# Shaping a minibinder against a GRAM domain-containing protein

A site that mixes greasy and polar groups poses a chemical problem: a binder must cover the hydrophobic surface while compensating any polar group it strips of water. The target here, a GRAM domain-containing protein from Bacillota, presents such a mixture, with aromatic rings beside exposed backbone and a charged helix.

Target sequence: MKSFVCSLCHNGILGGGLYLDSQSLTYKANKLTVDKKYRNLVLPMQEIKEISWKWVVFPIATVNMKNGELYKFVIFNKSRFAKWFQEYSR

Starting minibinder, 89 residues: NEEEFISEKELKEIKEKFQSFQNELADEIEEKGDLKKIKKILKKAKKEFKGNKIMRKFFKISLKLMANSLPPELSEIINMILEVYEEVQ

Predicted structure:
């Protein structure tokens, strides 16, 4: 399991951690005041369709799920994340 | 406030420097967590990015977001750097 410094882009920028293994990509919010759905967001690897990137002051990943849902994250270490995401998505 | 004039070439260089800084700092935090190296990276970046208004804004925003995502001991270091940086405004 690999961890990354991350924020979730949902009604603002919500600081947290991002955790990656072969089974899932999991976001955990730092604050308990975040809505329940987004406090512990588990995205199964097999349900992720693709990830796209845009740089606006910092790297923003858009995780596109097979069901059409979109989740946007600030991932400060884009290079390291992209490497391990590719490794675990095989 | 009037925006500083920045050429297309200068803007590209600024973006590359910020991407490099963000990667270098995040690598140290995520892989090693060496507080002395983290402080060194932050101090170097503070010097490098105080040159113009756009660089100062991007640096400040990047530090605020990163501090919001870190454990207290690391975010305290970043917040101390931000406090000094904001006094120069």
């Amino acid at each position: 399991m690999k961890s990354f410094v991350c924020s979730l882009c949902h009604n603002g920028i919500l600081g947290g951690g991002l955790y990656l293994d072969s089974q899932s990509l999991t976001y955990k919010a730092n604050k308990l005041t975040v809505d329940k759905k987004y406090r512990n967001l588990v995205l199964p690897m097999q349900e992720i369709k693709e990830i796209s990137w845009k740089w606006v002051v910092f790297p923003i990943a858009t995780v596109n799920m097979k069901n059409g849902e979109l989740y946007k994250f600030v991932i400060f270490n884009k290079s390291r994340f992209a490497k391990w995401f590719q490794e675990y998505s095989r | 406030n009037e925006e500083e004039f920045i050429s297309e070439k200068e803007l590209k260089e600024i973006k590359e420097k910020f991407q490099s800084f963000q990667n270098e700092l995040a690598d140290e935090i995520e892989e090693k967590g060496d507080l002395k190296k983290i402080k060194k990276i932050l101090k170097k970046a503070k010097k490098e990015f105080k040159g113009n208004k756009i660089m100062r804004k991007f640096f400040k925003i990047s530090l605020k977001l990163m501090a919001n995502s870190l454990p207290p001991e690391l975010s305290e270091i970043i917040n101390m750097i931000l406090e000094v940086y904001e006094e120069v405004q």

The binder meets this site mainly through helices 1 and 3. Each design makes changes to the template, meaning the best design so far, and is compared with it. All structures are computed models, and all outcomes are predictions from them rather than measurements.

## Design 1: S62T and L65V

Through S62T and L65V, both in helix 3, the binder's predicted affinity rises sharply. The smaller valine keeps leucine's contacts with target I13, F58 and F76, while threonine grazes target F58 and F76 as well as V57. Elsewhere, binder Q22 reaches target F76, and binder N23 and S69 gain hydrogen bonds to target S79 and the G16 backbone, respectively. The helices may settle more snugly, though neither change can be credited alone. Both enter the template.

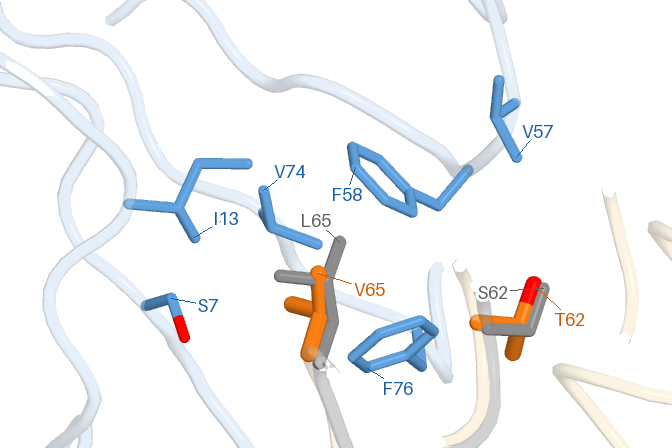
S62T and L65V near target I13, V57, F58 and F76, with old side chains gray, new ones orange and target residues blue. These views use one predicted model apiece and draw its polar contacts as dashes; the text goes by what most predictions agree on, which may be fewer bonds.

## Design 2: S69Q

Predicted binding with S69Q worsens greatly. In helix 3, serine hydrogen-bonds to target S7 and the backbone of C6 and G16. Glutamine keeps the C6 and S7 bonds but loses G16, and binder N23 lets go of target S79. This niche seems to suit a short side chain.

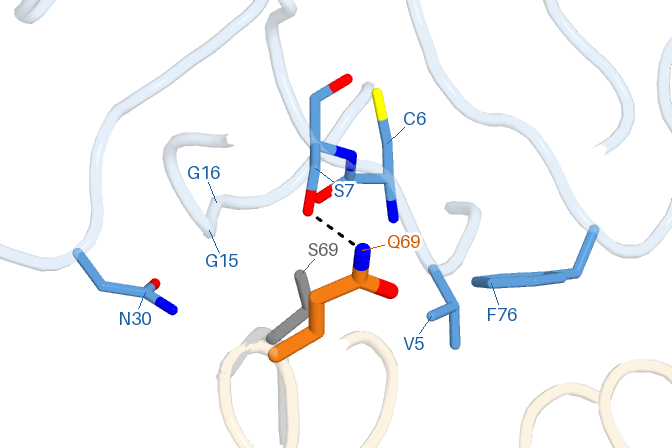
S69Q beside target C6, S7 and G16.

## Design 3: Q22V

The binder bearing Q22V is predicted to engage the target less tightly than the template does. From helix 1, glutamine hydrogen-bonds to target W55 and the V57 backbone while lying against target F58 and F76. Valine, shorter and nonpolar, keeps only the F76 contact.

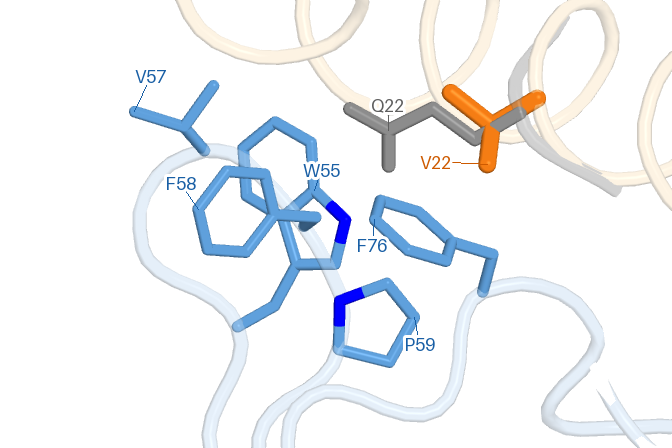
Q22V among target W55, V57, F58 and F76.

## Design 4: D27Y

With D27Y in helix 1, the binder's computed affinity falls. Aspartate accepts a hydrogen bond from target N77, whereas tyrosine merely brushes that residue, apparently finding little use for its ring.

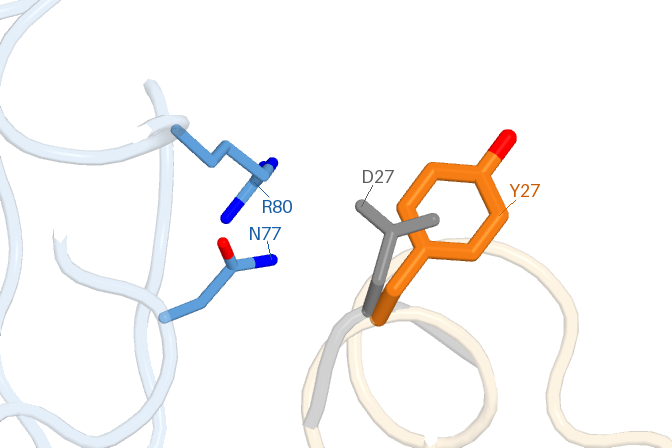
D27Y near target N77 and R80.

## Design 5: E30K

Modelled binding with E30K worsens. This helix 1 glutamate touches target F4 and V5, hydrogen-bonds to the V5 backbone and target N77, and forms a salt bridge with target R80. Lysine lies along target S3, F4 and V5 without those polar links, whose loss probably explains the decline.

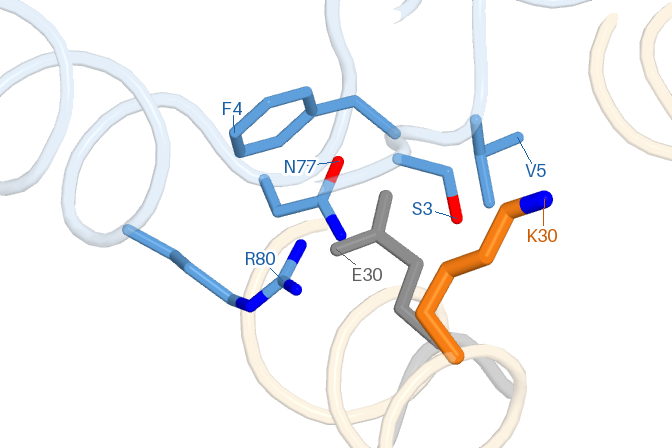
E30K with target F4, V5, N77 and R80.

## Design 6: E30D and M66Y

The binder bearing E30D and M66Y is expected to hold the target less tightly than the template does. Aspartate preserves the salt bridge to target R80 but seems too short to reach target V5 and N77. In helix 3, tyrosine keeps methionine's contact with target F76 and adds V5. Either change could be responsible.

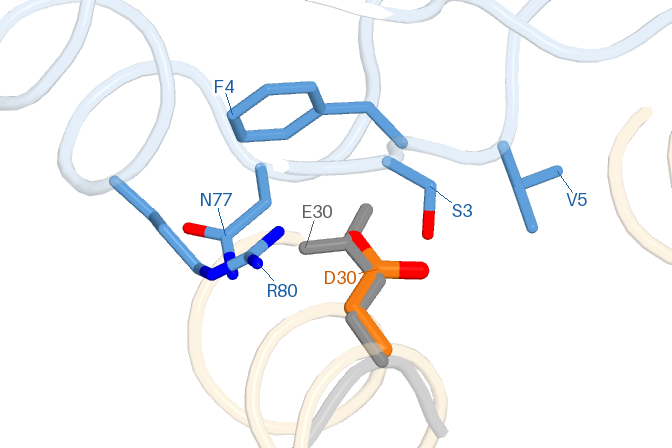
E30D with target F4, V5, N77 and R80.

## Design 7: Q22M

Q22M modifies the binder, and its predicted affinity falls steeply. Methionine rests against target F58 and P59 but cannot reproduce the hydrogen bonds to target W55 and V57. Since it roughly matches glutamine in length, the missing amide is the likely cause.

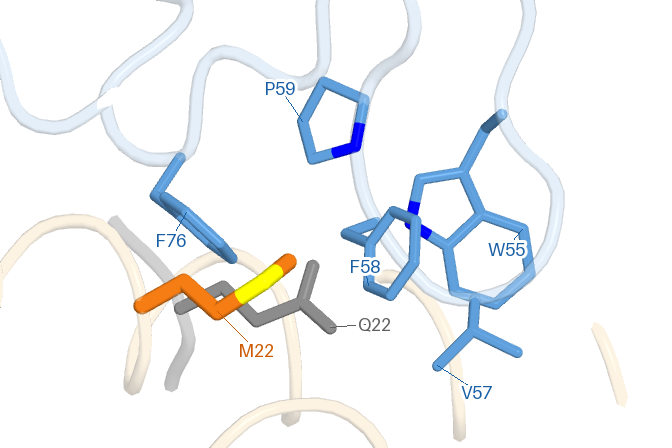
Q22M among target W55, V57, F58 and P59.

## Design 8: Q19M and E30R

Computed binding with Q19M and E30R worsens. In helix 1, methionine leans on target W55 as glutamine does. Arginine hydrogen-bonds to target S3 but gives up glutamate's links to target V5, N77 and R80. That makes E30R the likelier cause, although it is not isolated.

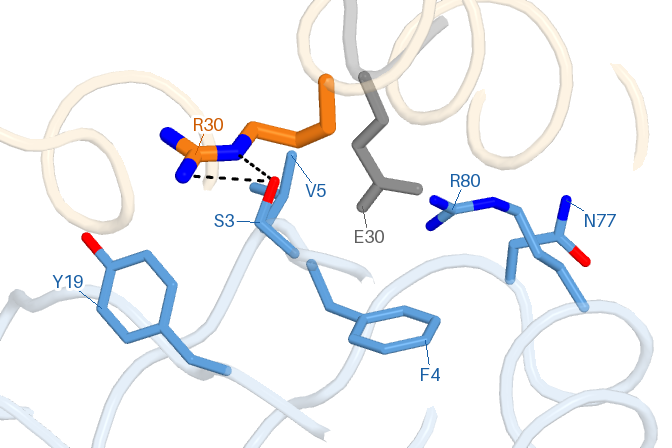
E30R with target S3, F4, V5, N77 and R80.

## Design 9: D27L and N68S

The binder bearing D27L and N68S is predicted to engage the target about as tightly as the template, which stays unchanged. Leucine loses the hydrogen bond to target N77, while binder position 68, in helix 3, keeps its backbone bond to target N30. New contacts, including binder I29 with target V5 and binder L70 with target N30, may offset the loss.

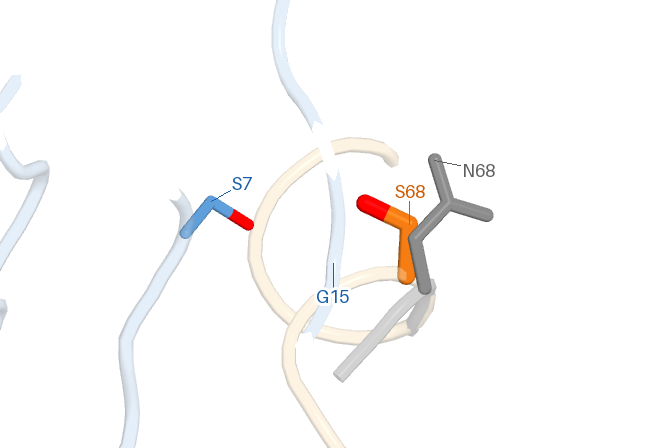
N68S near target S7 and G15.

## Design 10: N68D

Through N68D, the binder's modelled affinity rises. Its backbone hydrogen bond to target N30 persists, and binder I61 loses touch with target F58, so the contacts do not explain the gain. Added negative charge may suit this lysine-rich target. N68D joins the template.

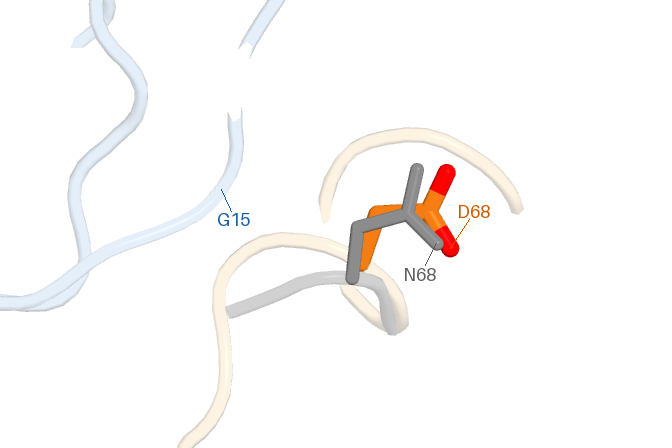
N68D near target G15.

## Design 11: Q19M and A26L

Predicted binding with Q19M and A26L worsens markedly. Methionine maintains the contact with target W55. Alanine, in helix 1, sits against target F76 and N77; leucine adds target V5, but binder Q22 loses its hydrogen bond to target W55. Extra bulk may shift the helix, though the pair leaves the cause uncertain.

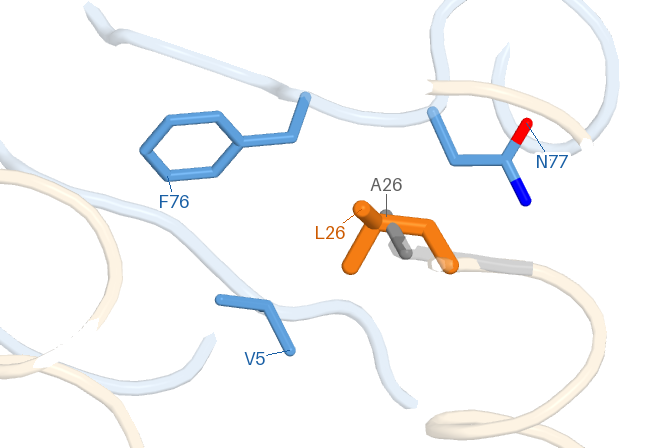
A26L facing target V5, F76 and N77.

## Design 12: A26M

The binder bearing A26M is expected to engage the target far less tightly than the template does. Like leucine, methionine adds target V5 to alanine's contacts, and again the bond between binder Q22 and target W55 disappears. This single change supports the idea that binder position 26 has little spare room.

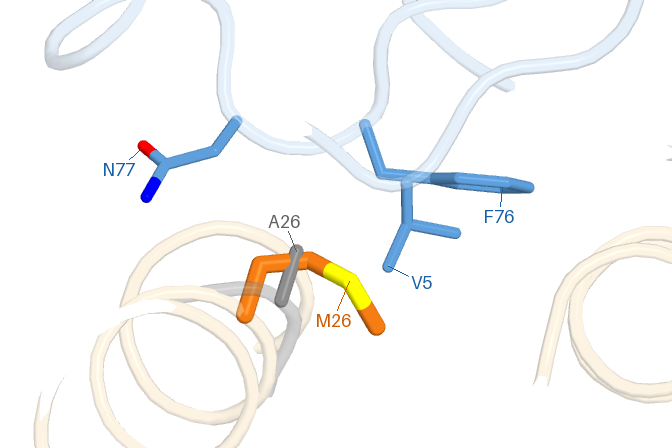
A26M facing target V5, F76 and N77.

## Design 13: Q22L

With Q22L, the binder's computed affinity falls a long way. Leucine retains only target F58 among glutamine's partners. As with valine and methionine, hydrophobic contact appears unable to replace the amide's hydrogen bonds.

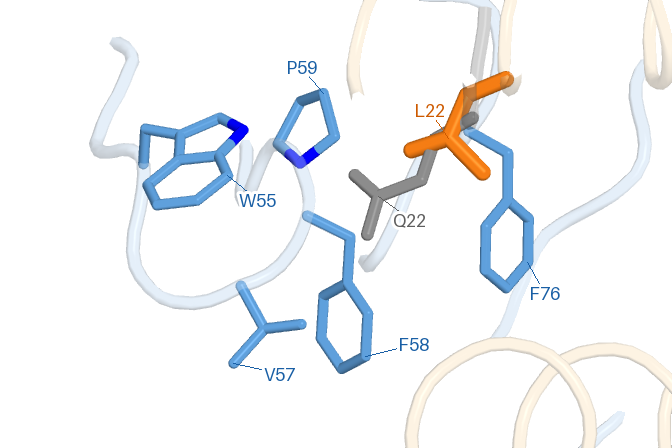
Q22L among target W55, V57, F58 and F76.

## Design 14: E30F

Modelled binding with E30F worsens greatly. The ring touches target S3, F4, V5 and R80, but offers neither glutamate's hydrogen bonds nor its charge. Covering polar groups without satisfying them is probably costly.

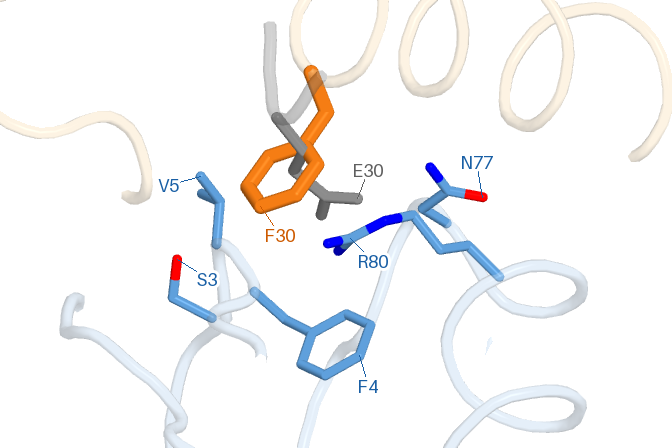
E30F with target S3, F4, V5 and R80.

## Design 15: E30R and I61M

The binder bearing E30R and I61M is predicted to grip the target far less tightly than the template does. Arginine puts positive charge near target R80, turning a salt bridge into likely repulsion, and binder F18, Q19 and Q22 lose interactions with target W55. In helix 3, methionine keeps isoleucine's contact with target V57; its own effect is unknown.

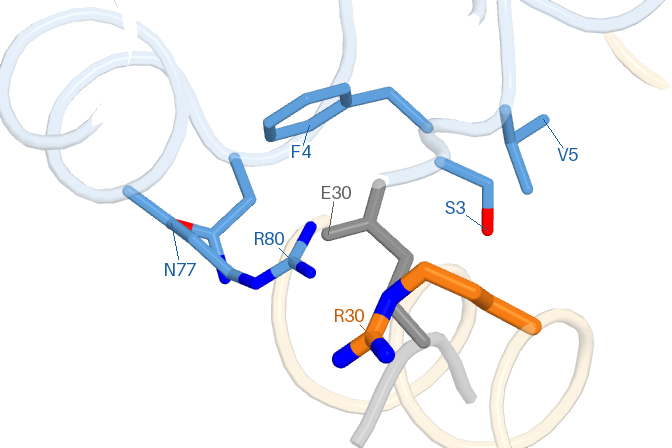
E30R with target S3, N77 and R80.

## Design 16: E30M

E30M modifies the binder, and its expected affinity falls sharply. Methionine lies along target S3, F4 and V5, but the carboxylate's polar links vanish. Binder Q22 and N23 also lose hydrogen bonds to target W55 and S79, respectively, suggesting that the glutamate helps position helix 1.

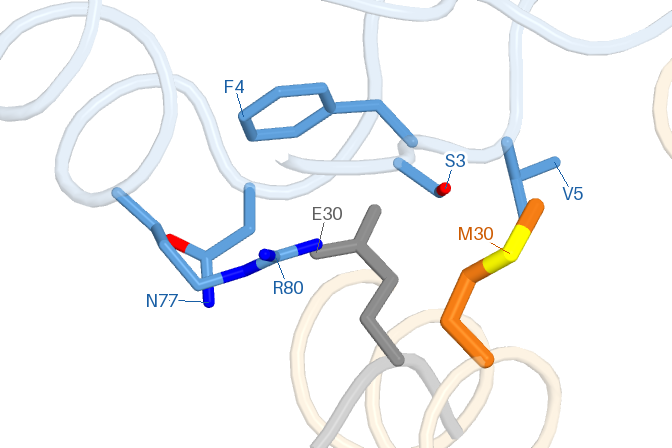
E30M with target S3, F4, V5 and R80.

## Design 17: Q19E

Predicted binding with Q19E improves. Glutamate rests on target W55 as glutamine does, while binder A26 and S69 gain contact with target V5 and binder I61 regains target F58. Closer seating or the added negative charge may help, although no new salt bridge appears. Q19E joins the template.

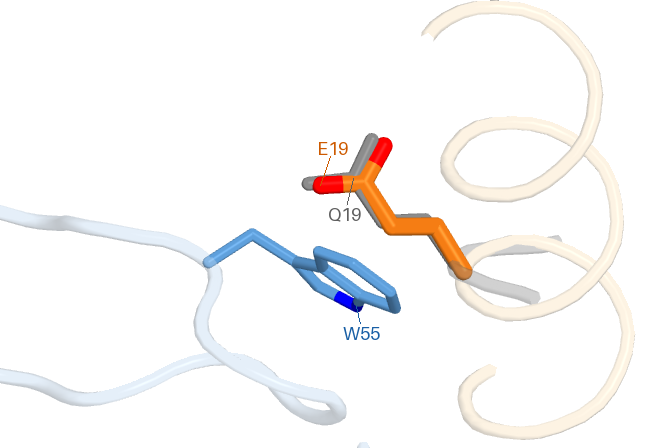
Q19E beside target W55.

## Design 18: F58M

The binder bearing F58M in helix 3 is predicted to engage the target less tightly than the template does. Methionine still meets target W55 and V57, but binder A26 and S69 slip off target V5. A rigid ring may brace the interface better than a flexible chain.

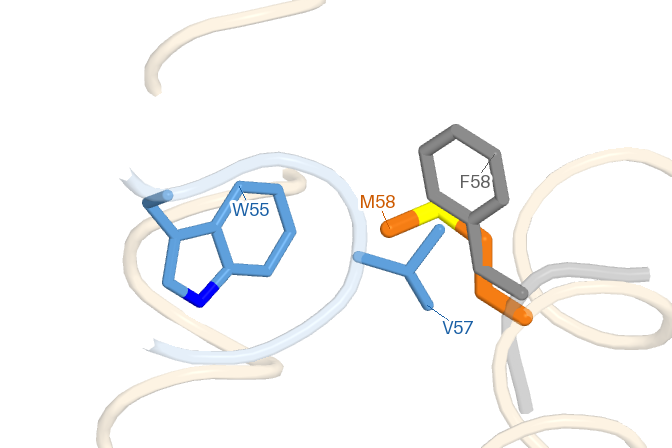
Binder F58M beside target W55 and V57.

## Design 19: E30L

Through E30L, the binder's modelled affinity falls steeply. Leucine touches target S3, F4 and V5 but forfeits the polar links to target V5, N77 and R80. A new salt bridge between binder D68 and target K31 apparently cannot compensate.

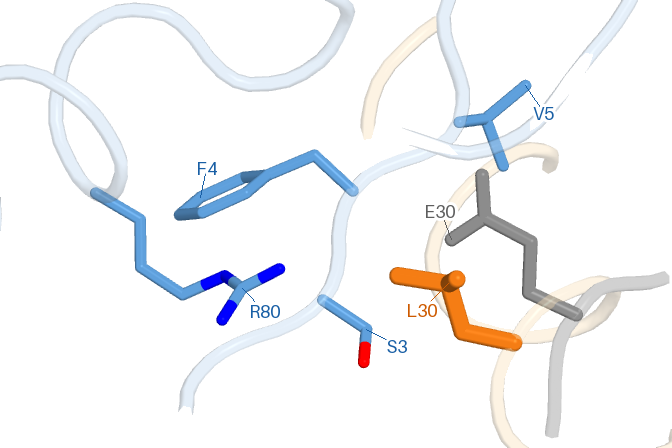
E30L near target S3, F4, V5 and R80, with the old binder superimposed on the new pose.

## What this target wants

The best design carries Q19E, S62T, L65V and N68D, and is predicted to bind far more tightly than the starting one.

Final sequence: NEEEFISEKELKEIKEKFESFQNELADEIEEKGDLKKIKKILKKAKKEFKGNKIMRKFFKITLKVMADSLPPELSEIINMILEVYEEVQ

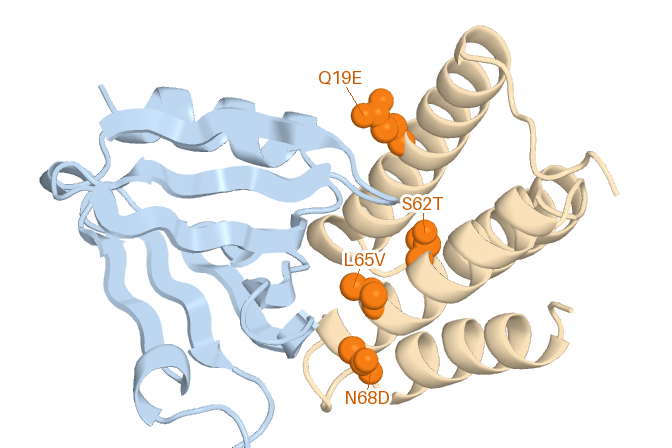
The final complex, with the target pale blue, the binder pale orange and the changed side chains as orange spheres.

On binder helix 1, the predictions favor precise polar anchors: glutamine at 22 for target W55 and the V57 backbone, and glutamate at 30 for the target's V5 backbone, N77 and R80. Between them, a small alanine at 26 suits target F76 and N77. Aspartate at binder 27 fares better than tyrosine, though its hydrogen bond seems less essential.

On helix 3, they favor phenylalanine at 58 against target W55 and V57, threonine at 62 paired with valine at 65 beside the target's aromatic patch, and a compact serine at 69. Acids are preferred to their amides at binder 19 and 68.

The changes to avoid in the binder are hydrophobic replacements at 22 or 30, positive charge at 30, and extra bulk at 26 or 69. In these models, added surface contact does not repay the loss of the main polar anchors.